Researcher: A helical tyrosine stands out in this site on a type II toxin-antitoxin system HicB family antitoxin, offering both a ring and a hydroxyl. The binder is a nanobody, numbered sequentially along its chain, as is the target.

Target: MRKLTCYAWGRPGDWEAICVDYDLPAQGETLDEVRRELADAVDTYLEYVADLPASERQAFLNRKAPLSLRLRLSLESKASQVLTALRLTSDRGGLARARFVVTPTA

Starting nanobody: EVQLQESGGGLVQAGGSLRLSCAASGSLSNILLRGWYRQAPGKQREVVAVILSSGTTLYVDSVKGRFTISRDNAKNTVYLQMNSLKPEDTAVYYCNVYKINEPKPDEWGKGTLVTVSS

Predicted structure:
């Protein structure tokens, strides 16, 4: 089972997410919804790729979000975890952030 | 349900260019990707290029550097700019939409013929 690295960010009612291993986005109103939408997009993408001729699949499986974006999302997620651990600020109106893993059902 | 209409095919000499268009109408929600496929006589249909909902583009190796997929969201239209055409590019070109989490995820156009003479 391959584990795929994903990030989400947002405010109540307005969440976005990305699976950086395939550069697949999702949107939703809650964190749980955007996680489900992203998991559905990943499963659908892999079903699409599985139906391609074998010689064409690698171009679709060997693509990630740009390195600069992956590094930025990783740093922003770690910074958010540090601020939460230090109990710095509430009421700022800043974006909530999460890092999570999607495991394809196929 | 989505209806797709291709246009822009025709006869062109090797080294020439064509631009295909695929206008979409109907329900365009929940799209994973839109793309171009081709089928030469006696061969299986093959993917040529796709554009993901994010705007990211992917190409098979045989067309990289020669073909460019793009979109105009205001017109619900996807394009394939084909440059430096070769006789082996001769095929019927189909546009396609692939939807997320649907029992029948794909929708296809009727195709447009591209003939590249040597």
């Amino acid at each position: 089972m391959r584990k795929l690295t994903c990030y989400a960010w947002g405010r109540p009612g307005d969440w976005e997410a990305i699976c950086v291993d395939y550069d697949l986005p999702a949107q939703g109103e809650t964190l749980d919804e955007v996680r489900r939408e992203l998991a559905d997009a990943v499963d659908t993408y892999l079903e699409y790729v599985a139906d391609l001729p074998a010689s064409e699949r690698q171009a679709f499986l060997n693509r990630k979000a740009p390195l600069s974006l992956r590094l930025r999302l990783s740093l922003e997620s770690k910074a958010s975890q540090v601020l939460t651990a230090l109990r710095l600020t509430s009421d700022r109106g800043g974006l909530a952030r999460a890092r999570f893993v999607v495991t394809p059902t196929a | 349900e989505v209806q797709l209409q291709e246009s822009g095919g025709g006869l062109v000499q090797a080294g020439g260019s064509l631009r295909l268009s695929c206008a979409a109408s109907g329900s365009l929600s929940n799209i994973l990707l839109r793309g171009w496929y081709r089928q030469a006589p006696g061969k299986q249909r093959e993917v040529v290029a796709v554009i993901l909902s994010s705007g990211t583009t992917l190409y098979v190796d045989s067309v990289k550097g020669r073909f460019t997929i793009s979109r105009d969201n205001a017109k619900n239209t996807v394009y394939l700019q084909m440059n430096s055409l070769k006789p082996e590019d001769t095929a019927v070109y189909y546009c396609n939409v692939y939807k997320i989490n649907e029992p029948k995820p794909d929708e296809w156009g009727k195709g447009t013929l591209v003939t590249v003479s040597s």

Modeller: That tyrosine is the target's Y48. The nanobody's framework Y37 hydrogen-bonds to it, while its L33 and Y98 lie against it. All structures and outcomes here are computed, with nothing measured in a lab. Each mutant is compared with the template, the best design so far.

Researcher: What does I to P at position 100, in the nanobody's CDR3, do?

Modeller: It is predicted to weaken binding greatly. I100 rests on the target's helical D40 and A41, and the mutant has no reliable placement. Proline may cover less surface or constrain this loop awkwardly.

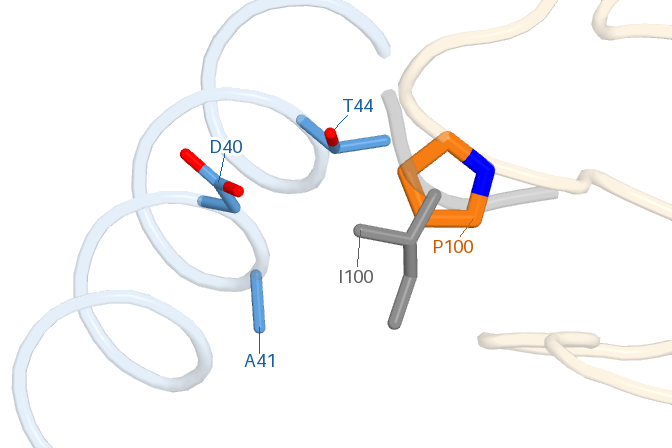
I to P at position 100, overlaid on the template's pose near target D40, A41 and T44, with the old side chain gray, the new orange and the target blue. Throughout, dashed lines are the polar contacts of just the one model drawn; the text follows the consensus of the predictions, so the two can differ.

Researcher: And L to F at position 32 and L to P at 33 in CDR1, with V to S at 50 and L to K at 58 in CDR2?

Modeller: The set is computed to be very unfavorable. The original side chains provide nonpolar contact with the target's T44, Y45, Y48, F60 and R63. With the mutant's position uncertain, no single mutation can be blamed.

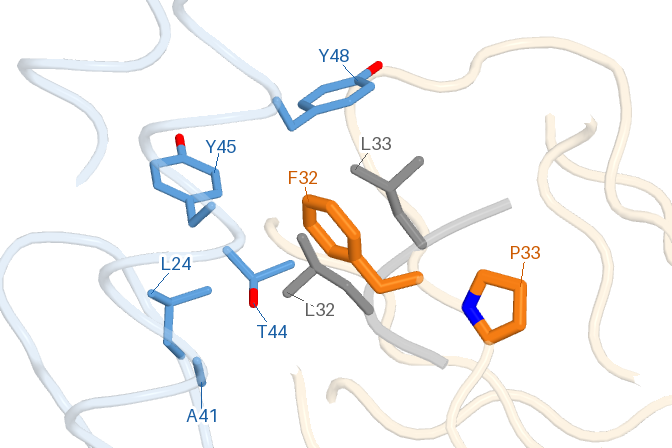
L to F at position 32 and L to P at 33, near target T44, Y45 and Y48.

Researcher: V to L at position 50, alone?

Modeller: Predicted binding weakens sharply. V50 sits against the target's F60, and with leucine no dependable complex emerges. Both are hydrophobic, so shape or space is probably limiting.

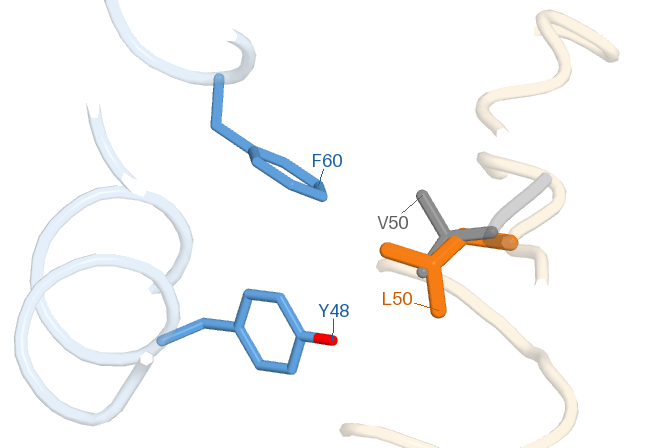
V to L at position 50, beside target Y48 and F60.

Researcher: S to K at position 54, in CDR2?

Modeller: That is computed to be highly unfavorable. The serine touches the target's strand residue P25, while the mutant cannot be placed with confidence. A long, positive side chain may fit poorly here.

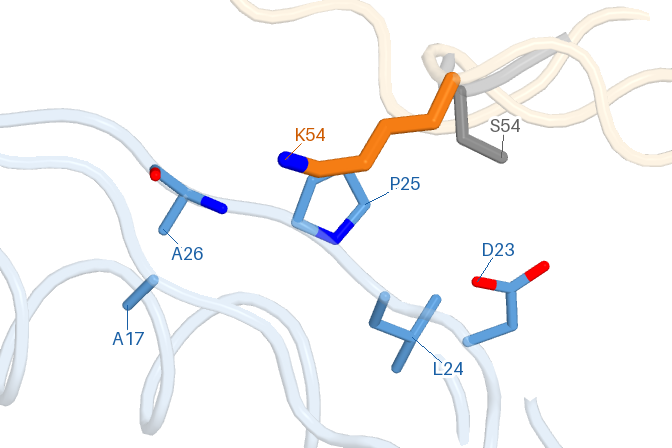
S to K at position 54, overlaid on the template's pose near target D23, L24 and P25.

Researcher: T to Y at position 56, in the same loop?

Modeller: It is predicted to weaken binding. Threonine hydrogen-bonds to the target's D23, whereas tyrosine leans on the target's R63 instead. Its hydroxyl probably reaches too far to serve the aspartate.

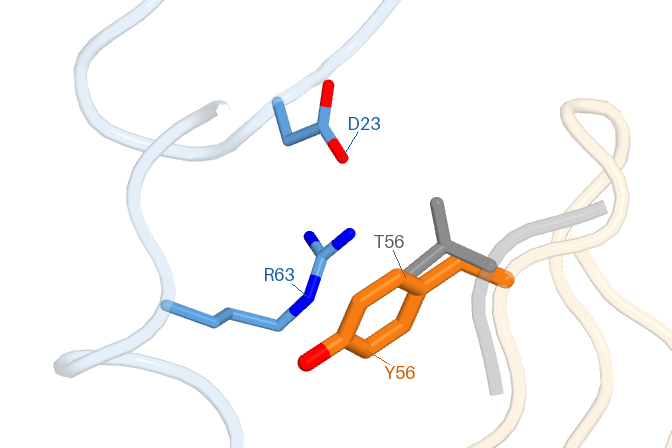
T to Y at position 56, with target D23 and R63.

Researcher: L to S at position 58?

Modeller: A large weakening of binding is predicted. Leucine lies against the target's F60 and R63, and the serine mutant finds no convincing arrangement. A small polar group presumably leaves that surface poorly covered.

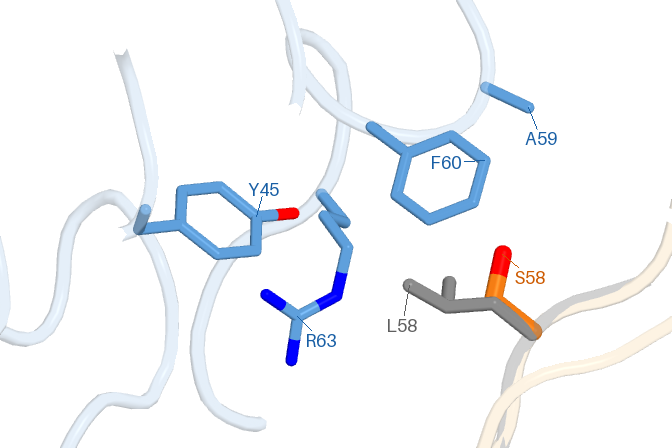
L to S at position 58, overlaid on the template's pose near target F60 and R63.

Researcher: What about L to Y at position 33, L to F at 58, Y to L at 98 and N to D at 101?

Modeller: Together they are computed to be very unfavorable. The original residues touch the target's D40, T44, Y48, F60 and R63, but the new contacts are uncertain. Aspartate could repel the target's D40, though nothing isolates that effect.

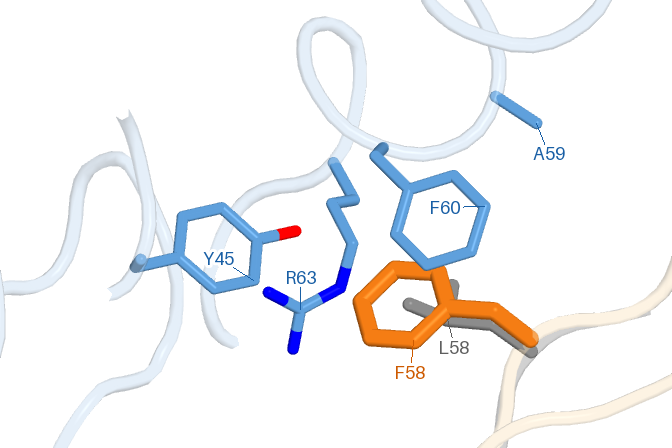
L to F at position 58, overlaid on the template's pose near target F60 and R63.

Researcher: L to V at position 58, Y to L at 98, I to P at 100 and N to G at 101?

Modeller: This mutant is predicted to strengthen binding and becomes the template. V58 adds the target's A59 to F60 and R63, and L98 still meets the target's T44 and Y48. P100 only grazes the helix, while G101 keeps the backbone hydrogen bond to the target's T44, which needs no side chain. Proline is unfavorable alone, so its effect evidently depends on the accompanying mutations.

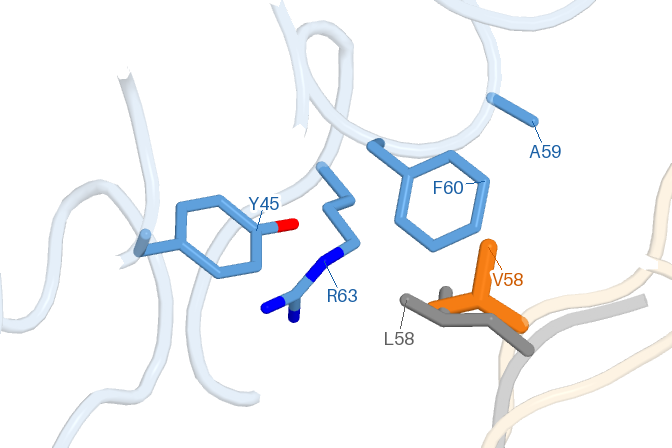
L to V at position 58, near target A59, F60 and R63.

Researcher: From there, S to I at position 53, V to L at 58, P to K at 100 and K to G at 104?

Modeller: Predicted binding is about unchanged, so the template stays. I53 gains fuller contact with the target's P25, and L58 loses the target's A59. K100 forms a salt bridge with the target's E37, while removing K104 costs one with the target's D51. These may cancel.

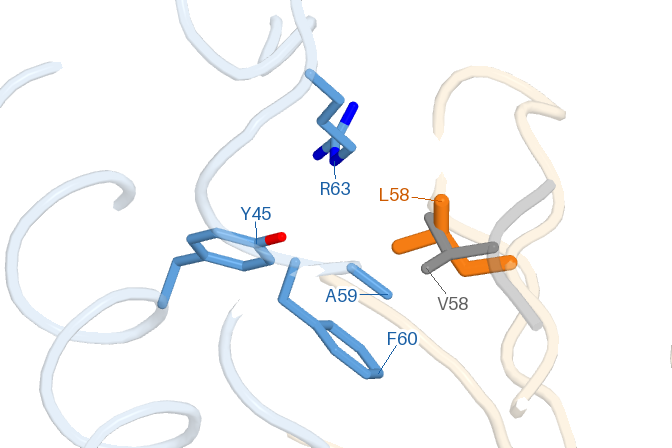
V to L at position 58, near target A59, F60 and R63.

Researcher: V to F at position 58, alone?

Modeller: The mutation is computed to be unfavorable. Phenylalanine touches the target's A59, F60 and R63 just as valine does, so those contacts don't explain it. The nanobody's P103 loses contact with the target's T44 and E47, perhaps because the ring shifts the fit.

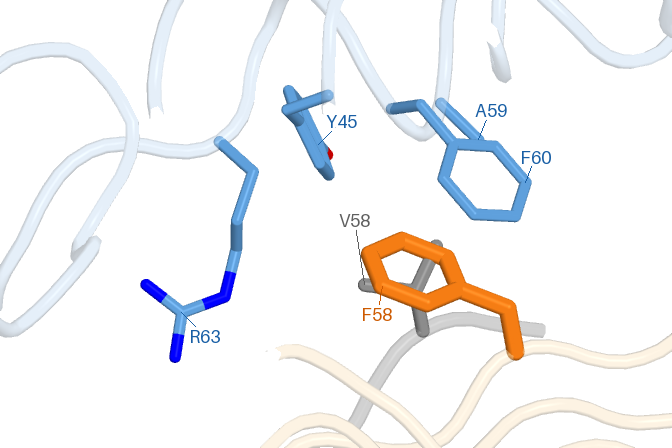
V to F at position 58, beside target A59, F60 and R63.

Researcher: T to S at position 56?

Modeller: It is predicted to strengthen binding, and this mutant is now the template. Serine keeps the hydrogen bond to the target's D23. The nanobody's L32 and L52 gain contact with the target's Y45, and its S54 with the target's P25. Dropping the methyl may let the loops settle closer.

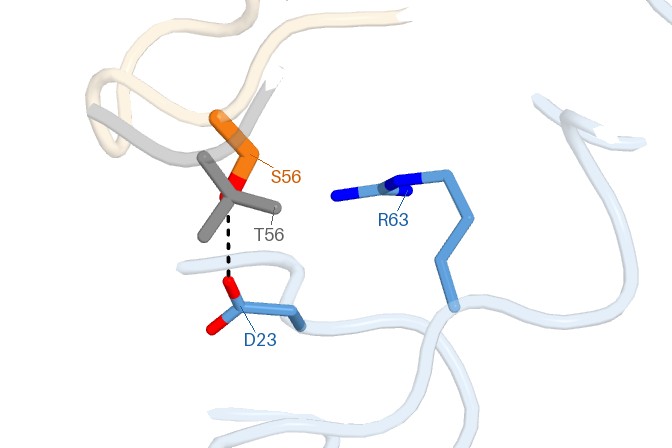
T to S at position 56, with target D23 and R63.

Researcher: L to W at position 32, V to A at 50, G to S at 101 and P to D at 105?

Modeller: Binding is predicted to weaken greatly, leaving no trustworthy view of the new contacts. Tryptophan might crowd the target's T44 and Y45, where leucine sits, and alanine might leave a gap beside the target's F60. Neither is isolated.

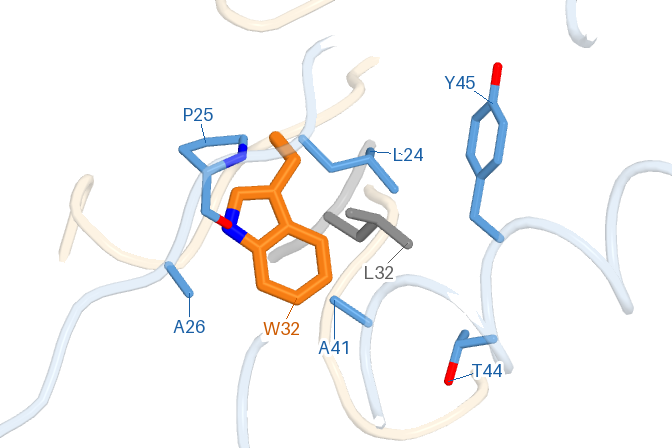
L to W at position 32, near target A41, T44 and Y45.

Researcher: L to F at position 32, L to R at 52, S to Y at 54 and V to H at 58?

Modeller: The combination is computed to be strongly unfavorable. The original residues meet the target's P25, T44, Y45, A59, F60 and R63, but the mutant's placement is unresolved. All four grow, and R52 puts positive charge near the target's R63, so crowding or repulsion is plausible.

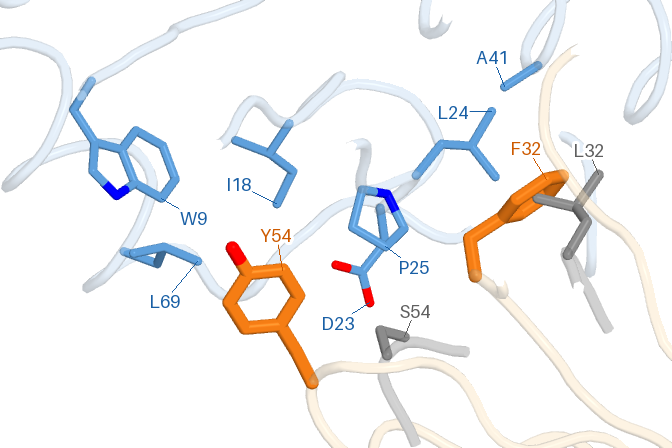
L to F at position 32 and S to Y at 54, near target D23, P25 and A41.

Researcher: S to T at position 56, L to Y at 98, P to I at 100 and G to N at 101?

Modeller: These reversions are predicted to weaken binding. The hydrogen bonds to the target's D23 and T44 survive, and I100 adds contact with the target's D40. However, the nanobody's L52 loses the target's R63, and its V60 loses the target's E56. Threonine may account for some of the decline, given the comparison with serine.

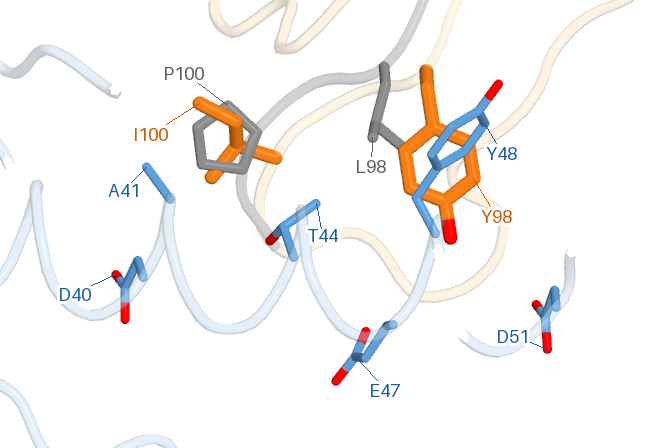
L to Y at position 98 and P to I at 100, near target D40, A41, T44 and Y48.

Researcher: S to A at position 54, L to I at 98, G to K at 101 and P to I at 105?

Modeller: The computed effect is roughly neutral, so none is carried forward. K101 keeps the backbone bond and adds a salt bridge with the target's D40, while A54 still touches the target's P25. Possibly offsetting this, I98 loses the target's T44, and S56 loses its bond to the target's D23.

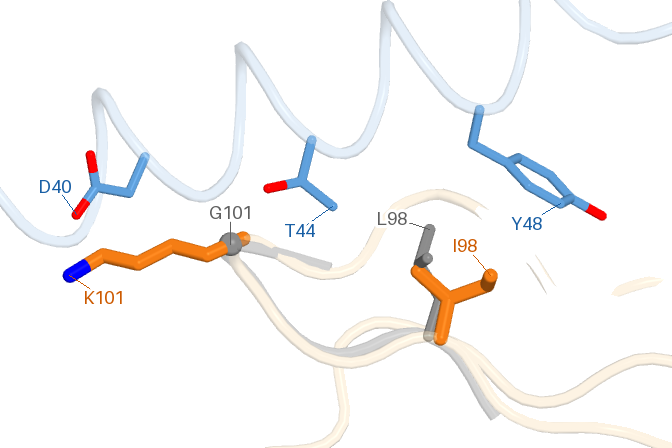
G to K at position 101 and L to I at 98, near target D40, T44 and Y48.

Researcher: L to I at position 32?

Modeller: No real change in binding is predicted, and the template keeps leucine. Isoleucine retains the target's T44 and Y45 and adds A41, which the nanobody's P100 gives up. Either aliphatic shape seems to fit.

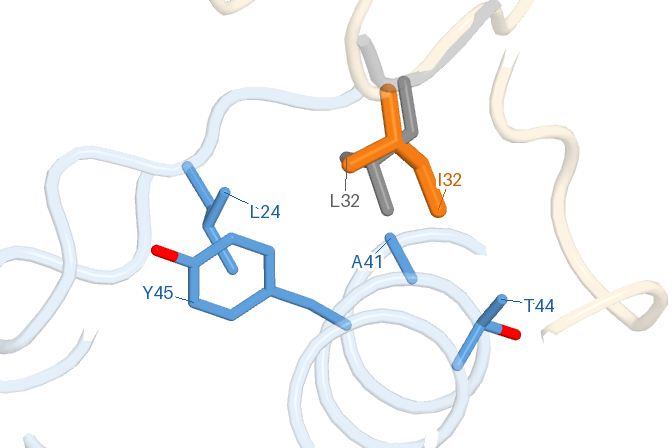
L to I at position 32, beside target A41, T44 and Y45.

Researcher: S to Y at position 53, S to D at 54, V to L at 58 and Y to F at 59?

Modeller: Predicted binding stays about level. Y53 hydrogen-bonds to the target's D23. D54 forms a salt bridge with the target's R63 but also approaches D23's negative charge. L58 keeps valine's partners and F59 is peripheral, while the nanobody's L32 and L52 lose the target's Y45. Gains and losses may balance.

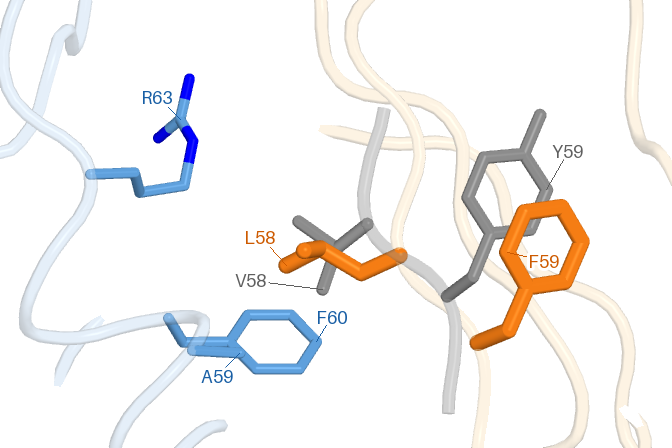
V to L at position 58 and Y to F at 59, near target A59, F60 and R63.

Researcher: Which design is best overall?

Modeller: The template carrying S56, V58, L98, P100 and G101. It is predicted to bind far more strongly than the start, with a moderately confident interface.

Final nanobody: EVQLQESGGGLVQAGGSLRLSCAASGSLSNILLRGWYRQAPGKQREVVAVILSSGSTVYVDSVKGRFTISRDNAKNTVYLQMNSLKPEDTAVYYCNVLKPGEPKPDEWGKGTLVTVSS

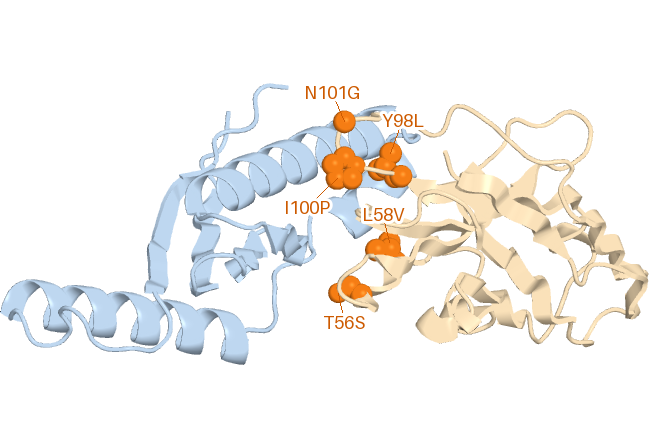
The final complex, with the target pale blue, the nanobody pale orange and side chains that differ from the start as orange spheres.

Researcher: What does this target want from a binder?

Modeller: The predictions favor compact nonpolar side chains against its aromatics: the nanobody's L32 or I32 on Y45, L33 and L98 on Y48, V50 on F60, and V58 or L58 on the same ring. Tyrosine at nanobody position 37 hydrogen-bonds to the target's Y48, the backbone at 101 to T44, and serine at 56 to D23. Proline at 100 is favored only in combination, and added salt bridges bring no net gain in the mutants carrying them. The predictions argue against leucine at 50, lysine at 54, tyrosine at 56, and serine or phenylalanine at 58.